A binder at this site on archaeal small ribosomal subunit protein uS8 had to deal with mixed chemistry: proline and aromatic rings lying among charged side chains and exposed backbone. Covering the greasy parts pays off only if the polar groups buried alongside them find partners.

The target sequence: MQHDTLSDALSSINNAARQGKTHAMISPTSDLVKNVLIQLQQLGYIGVFELVEDGQGGKFKVEVKPQINECQPIKPNFAVGNDEFEKWAKRYLPAQGFGEILVTTSQGVMTHSKARKEDVGGKLLGYVY

The starting nanobody: QVQLQESGGGLVQAGSSLRLACAATGSTFNIRVMGWYRQAPGKQRGMVAIITSKGNPVYADSVKGRFTISRDNAKNTVYLQMNSLKPEDTATYYCHAGQYIDSGDIPGFIGYWGQGTQVTVSS

Modelled complex:
């Protein structure tokens, strides 16, 4: 049995990108998954995504872009303060200034770069680069 | 452990071109990014260009259209073609490599740096 819906979604996107596919199908859907997809879209890692009816609660059909090198969940979802993001970026991202860590905060899902600018902490969700 | 060796720096006049190269040797498995940073006196080290093993480049705004990064994965070598050089490009250029290590604890990246090569652009 898989651990959680968001981890499965990020892994599905990563697998599609690694295989050179143009789309990933993500199920089940949730508000958290949707909000993460919005961040990935704003960052340019994915394109359009849409809800596709399948008789079982729907799926997100997500356009995957070739610029994704890696997209993975972070487990456990470490709670981090607003001054701890750099050390986690050095762990998960391959170079300074390249890639983003996705964070859920009291102000919503955002990138670690935005979370640092907004001076908020949160829980790590995953990374992309 | 990975060792990085830069070459190709020098003193040139504004408008000239230079090509930097950086070769990675040692335990070079899973080097997923290579690239260049630069540091001018009194400034912090800043990204110039990064390229992934898939060939996806990223550039600092100040060098877009003038610099081109490329990579030879078989030789673990990254190149920076620097055209239309300006005096503000004067800096020590450092090669960087990001190696992914899947250890038994927490997988992650180790960053490596070269010793740097000086590029000086006179007006």
């Amino acid at each position: 049995m898989q651990h959680d819906t968001l981890s499965d979604a990020l892994s599905s996107i990563n697998n599609a990108a690694r295989q050179g596919k143009t789309h990933a199908m993500i199920s089940p859907t949730s508000d958290l998954v949707k909000n993460v997809l919005i961040q990935l879209q704003q960052l340019g890692y994915i394109g359009v995504f849409e809800l596709v009816e399948d008789g079982q609660g729907g799926k997100f059909k997500v356009e995957v872009k070739p610029q994704i090198n890696e997209c993975q969940p972070i487990k456990p979802n470490f709670a981090v303060g607003n001054d701890e993001f750099e050390k986690w970026a050095k762990r998960y991202l391959p170079a300074q200034g390249f890639g983003e860590i996705l964070v859920t905060t009291s102000q919503g899902v955002m990138t670690h770069s935005k979370a640092r600018k907004e001076d908020v902490g949160g829980k790590l969700l995953g990374y992309v680069y | 452990q990975v060792q990085l060796q830069e070459s190709g720096g020098g003193l040139v006049q504004a408008g000239s071109s230079l090509r930097l190269a950086c070769a990675a040797t040692g335990s070079t498995f899973n080097i997923r990014v290579m690239g260049w940073y630069r540091q001018a006196p009194g400034k912090q080290r800043g990204m110039v260009a990064i390229i992934t093993s898939k060939g996806n480049p990223v550039y600092a705004d100040s060098v877009k259209g003038r610099f081109t990064i490329s990579r030879d994965n078989a030789k673990n070598t990254v190149y920076l073609q620097m055209n239309s050089l300006k005096p503000e490009d004067t800096a020590t250029y450092y090669c960087h490599a990001g190696q992914y290590i899947d250890s038994g604890d927490i997988p992650g990246f180790i960053g490596y740096w070269g010793q740097g090569t000086q590029v000086t652009v006179s007006s």

Both chains are numbered sequentially, without antibody-specific numbering. All structures and binding effects here were computed rather than measured, and may be mistaken.

At the start, the binder's CDR1 paired R32 with target E70, CDR2 lay against target N69 and F98, and CDR3 reached the helix carrying target R91 and the loop after it.

## Mutant 1

The computed effect of N56->Y was essentially unaltered binding. In CDR2, N56 had hydrogen-bonded to the backbone of target P66; the tyrosine instead rested against P66 and Q67, while binder I106 lost contact with target R91. The gains and losses apparently balanced, and the starting design remained the running best.

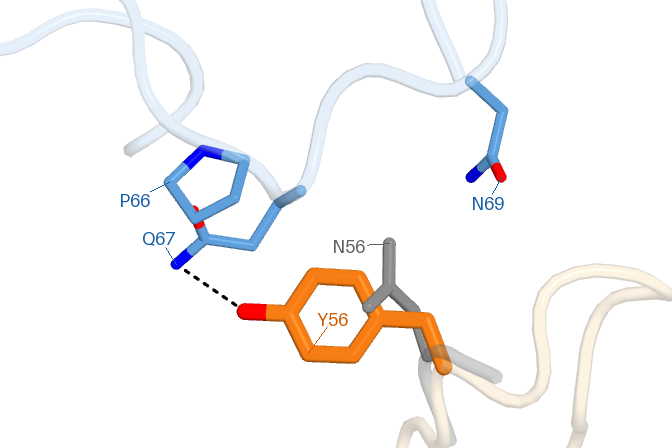
N56->Y beside target P66, Q67 and N69, with the old side chain gray, the new one orange and target residues blue. In every panel, a dashed line is a polar contact in that particular model; the text follows the consensus of the predictions, so the two can differ.

## Mutant 2

G111->H, in CDR3, strongly favored binding in the prediction. The glycine had made no steady contact, whereas histidine lay against target P94 and hydrogen-bonded to the backbone of K90 and P94. A ring with polar nitrogens can both cover a proline and satisfy exposed backbone, which probably outweighed losing the R32 salt bridge and binder H96's hydrogen bond to target P94. This became the running best.

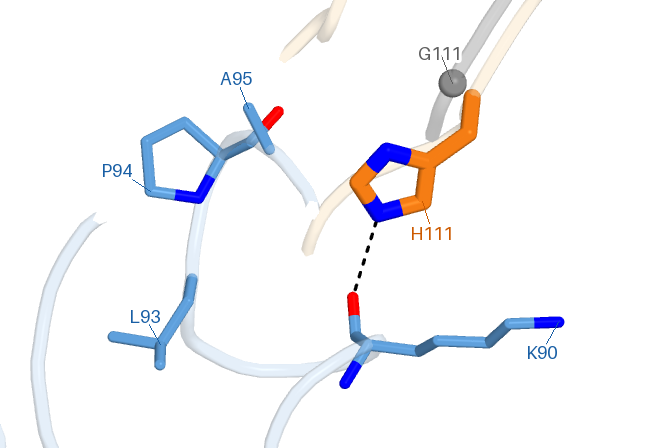
G111->H with target K90, L93, P94 and A95.

## Mutant 3

V58->I + H111->M was expected to lower affinity sharply. Isoleucine met target F98 much as valine had. Methionine contacted target P94 and A95 but could not reproduce the histidine's hydrogen bonds, although the R32 and H96 interactions returned. Those missing bonds were a plausible cause, but the isoleucine may have contributed. Neither mutation was kept.

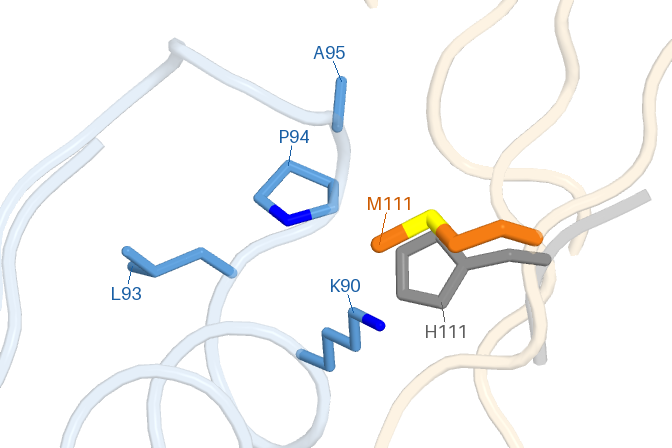
H111->M with target K90, L93, P94 and A95.

## Mutant 4

Set against the running best, H111->A was predicted to bind less well. Alanine had no steady hold on the target, and recovering the R32 salt bridge and backbone hydrogen bonds from binder K54 and H96 did not compensate. This single mutation confirmed the histidine's value in the models, and H111 stayed.

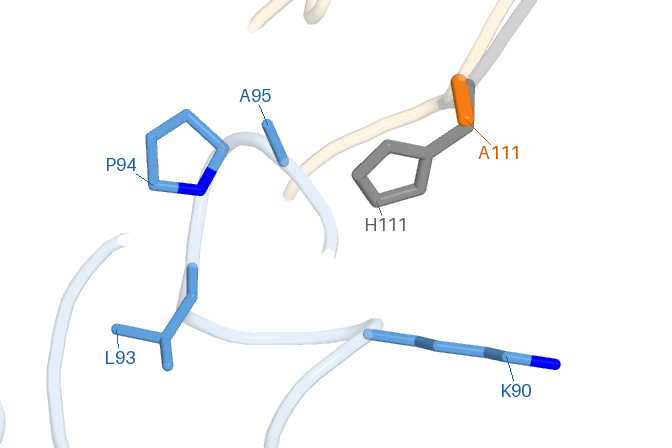
H111->A with target K90, L93, P94 and A95.

## Mutant 5

It would seem that R32->H + K54->E + V58->L left predicted affinity far lower. The binder shifted on the target. Position 32 gave up its hydrogen bond to target Y129 and only grazed G97, position 54 moved from a faint contact with I68 and N69 to one with Q96, and position 58 left F98 for P94. With so much rearranged, no single mutation could be blamed, and all were dropped.

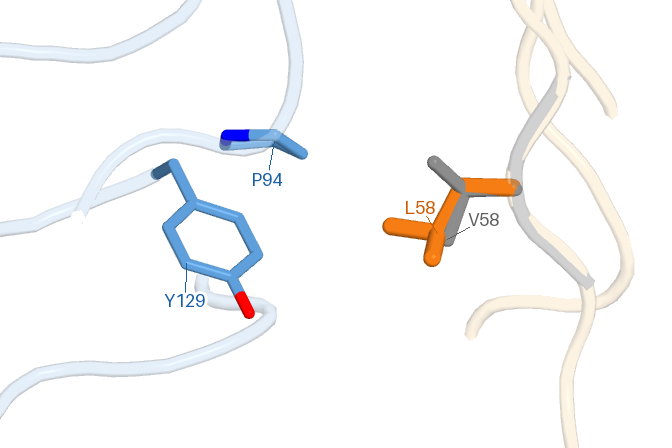
V58->L with target P94 and Y129, the old binder superimposed on the new pose.

## Mutant 6

For G108->R + F109->Y, modelled affinity was lower than for the running best. Arginine, like the glycine before it, hardly reached target R91. Tyrosine kept the phenylalanine's backbone hydrogen bond to R91 and its contacts with Y92, L93, P94 and Y129, and added a hydrogen bond to Y129. The contacts did not explain the loss, though a positive charge near R91 might have been unwelcome. The pair was discarded.

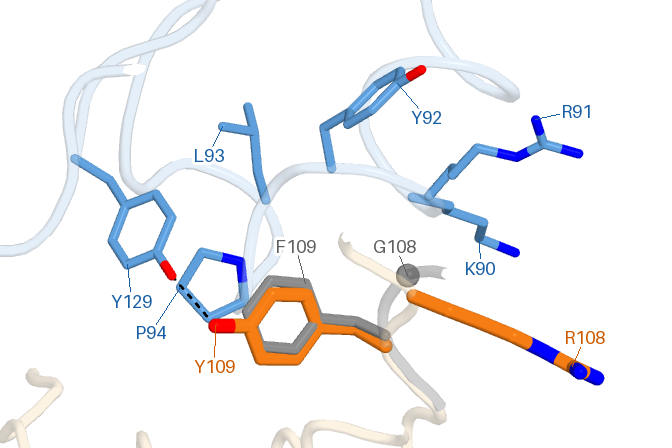
G108->R + F109->Y with target K90 through P94 and Y129.

## Mutant 7

Computed binding for N56->S + V58->N was about unchanged. N56 had by now been hydrogen-bonding to target N69, which serine only brushed, and N58 had less contact with target F98 than valine did. Neither interaction seemed essential in this background, and the running best stood.

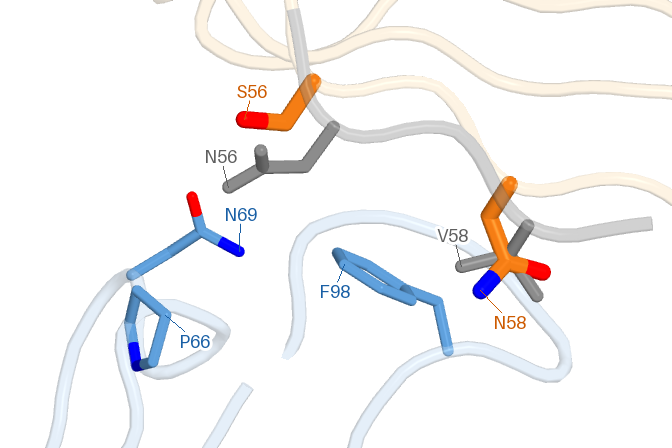
N56->S + V58->N with target P66, N69 and F98.

## Mutant 8

V58->R + I106->Y + F109->N heavily disfavored binding in the prediction. The binder could not be placed reliably, so there were no new contacts to interpret. The original residues had covered target F98, R91 and the stretch from Y92 to P94; replacing three hydrophobic side chains at once may have removed too much support. None was retained.

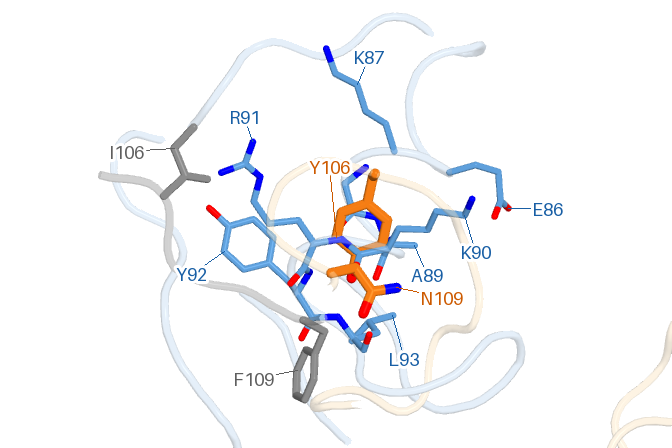
I106->Y + F109->N, superimposed on the earlier design's pose, with target E86 through L93.

## Mutant 9

T52->I + F109->L was expected to reduce affinity. In CDR2, isoleucine kept the threonine's contacts with target N69 and F98 and added Y129. Leucine preserved the backbone bond to target R91 and leaned on that residue, abandoning Y92, L93, P94 and Y129. Elsewhere, binder R32 engaged target E70 and Y127, while binder V33 lost F98 and framework Y37 lost Q96. The pair alone could not show which mutation was costly, and it was set aside.

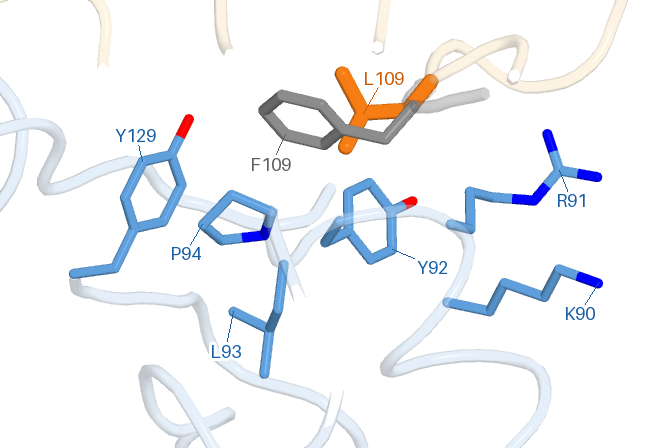
F109->L with target K90 through P94 and Y129.

## Mutant 10

Compared with the running best, R32->Y + G98->A + F109->L was predicted to bind much more weakly. No dependable pose emerged. The mutations removed the arginine that had bonded to target Y129, enlarged a CDR3 glycine just within reach of target P94, and shrank the aromatic at 109. Their effects could not be separated, and none was carried forward.

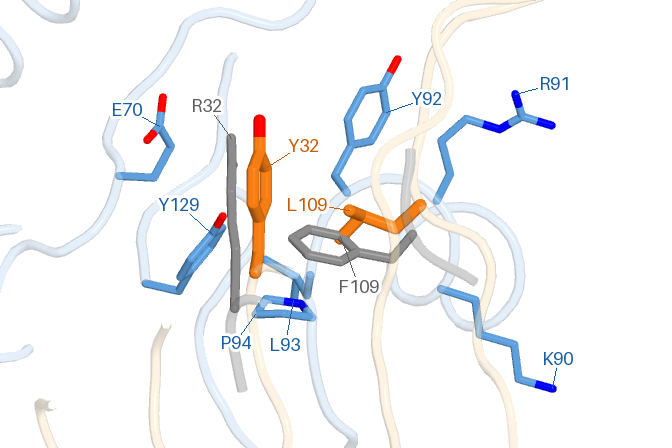
R32->Y + F109->L with target E70, K90 through P94, and Y129.

## Mutant 11

R32->W + T52->Y appeared to leave modelled affinity much lower. Tryptophan only skimmed target Y129, to which arginine had hydrogen-bonded. Tyrosine added P94 and Y129 to the threonine's contacts with N69 and F98, but binder V33 lost F98. The bulky rings may have crowded their neighbors while sacrificing a polar interaction. Both were rejected.

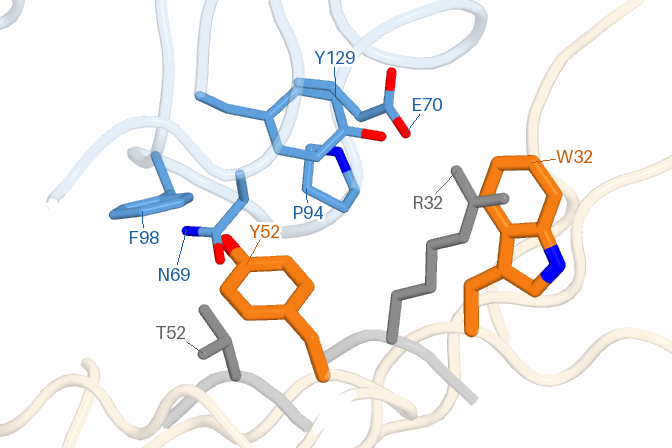
R32->W + T52->Y with target N69, E70, P94, F98 and Y129.

## Mutant 12

With I50->V + V58->N + F109->L, predicted affinity was higher. V50, in CDR2, reached target A95 as well as F98, and N58 maintained contact with F98. L109 again settled against target R91, R32 again gained the E70 salt bridge and Y127 hydrogen bond, and V33 and Y37 lost the same contacts as in mutant 9.

That similar rearrangement with an opposite outcome suggested that the accompanying CDR2 mutations mattered, perhaps including a penalty for I52 in the earlier mutant. All three mutations entered the running best.

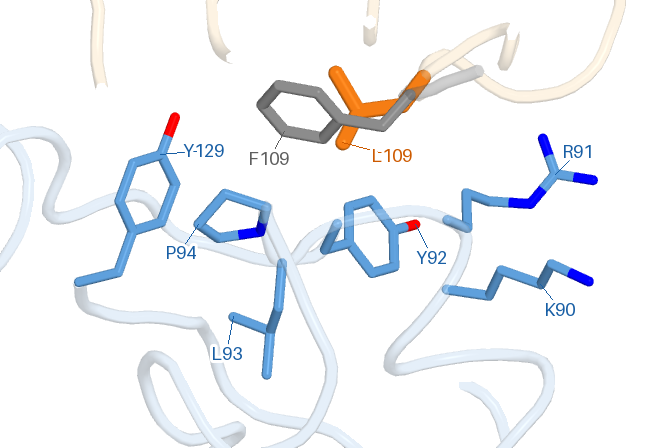
F109->L with target K90 through P94 and Y129.

## Mutant 13

The computed result for V50->I + N56->T was tighter binding. Restoring isoleucine kept the contacts with target A95 and F98, while threonine kept the hydrogen bond to target N69 with less packing against it. A slightly fuller hydrophobic contact or a less flexible hydrogen-bonding side chain might have helped, but the contacts did not decide between them. This became the running best.

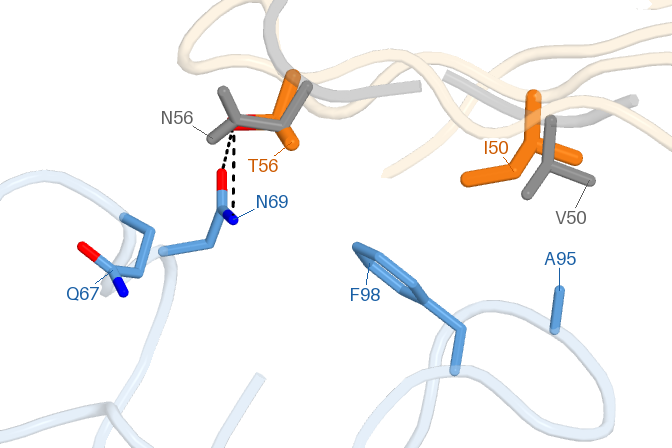
V50->I + N56->T with target Q67, N69, A95 and F98.

## Mutant 14

R32->L + T56->V strongly disfavored binding in the models, which gave no trustworthy placement. Leucine could not supply arginine's salt bridge to target E70 or its hydrogen bond to Y127, and valine, though shaped like threonine, lacked the hydroxyl for N69. Stripping both polar attachments probably explained the result, and the running best was retained.

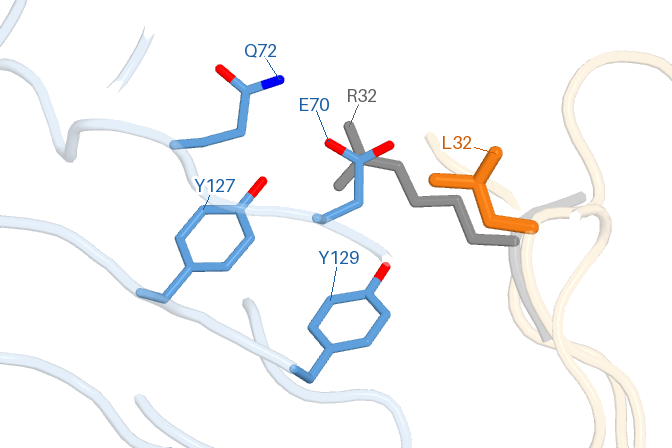
R32->L with target E70, Q72, Y127 and Y129.

## Mutant 15

T56->I was expected to lower affinity greatly. Isoleucine lay against target Q67 and N69 without the hydrogen bond, and binder T52 lost contact with target Y129. A branched hydrocarbon probably suited these two amides poorly. The missing bond was unlikely to be the whole explanation, since tyrosine and serine had been tolerated without it in earlier backgrounds. T56 stayed.

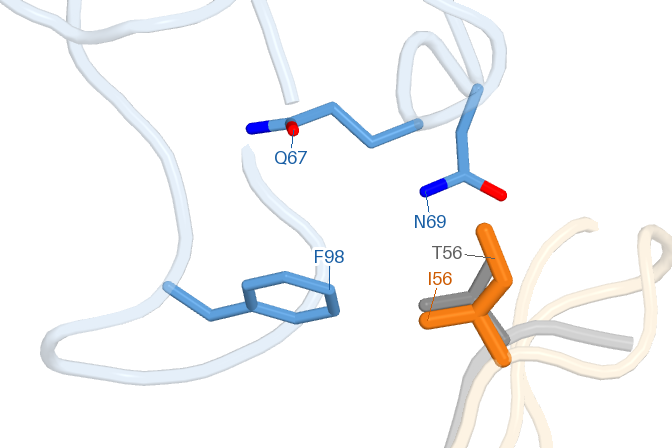
T56->I with target Q67, N69 and F98.

## What the target favored

The best design overall was mutant 13, carrying N56->T + V58->N + F109->L + G111->H relative to the start. Its interface was modelled with confidence, and it was predicted to bind far better than the starting nanobody.

Its sequence: QVQLQESGGGLVQAGSSLRLACAATGSTFNIRVMGWYRQAPGKQRGMVAIITSKGTPNYADSVKGRFTISRDNAKNTVYLQMNSLKPEDTATYYCHAGQYIDSGDIPGLIHYWGQGTQVTVSS

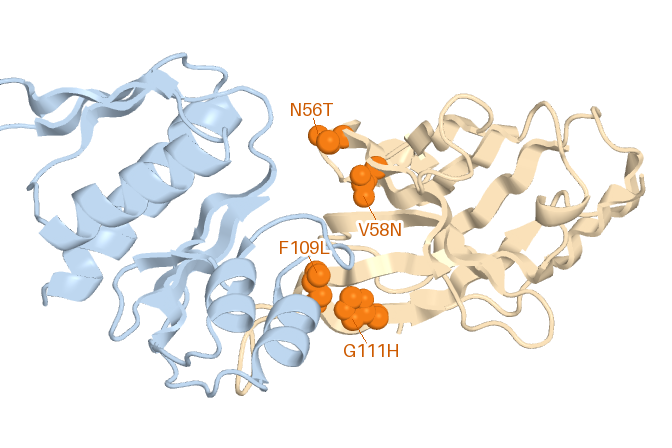
The final complex, with the target pale blue, the binder pale orange and side chains that differ from the start as orange spheres.

The predictions most clearly favored histidine at binder position 111, which ended up against target K90, hydrogen-bonded to its backbone. They also favored polar partners for the target's strands: R32 for E70 and Y127, and the small hydroxyl-bearing T52 and T56 for N69, with K54 bonding to the nearby backbone. Every mutant replacing R32 or T52 fared worse, though each carried other mutations too.

Moderately sized hydrophobic side chains supplied the rest: binder V33 against target P94, I50 against A95 and F98, I106 against F78, W88 and R91, and L109 against R91. Position 109 accommodated phenylalanine or leucine, depending on its companions, and position 58 valine or asparagine.

The predictions argued against removing H111, putting isoleucine at 56, or combining mutations that swapped these polar partners for greasy or bulky residues. Extra contact alone was a poor guide to predicted affinity.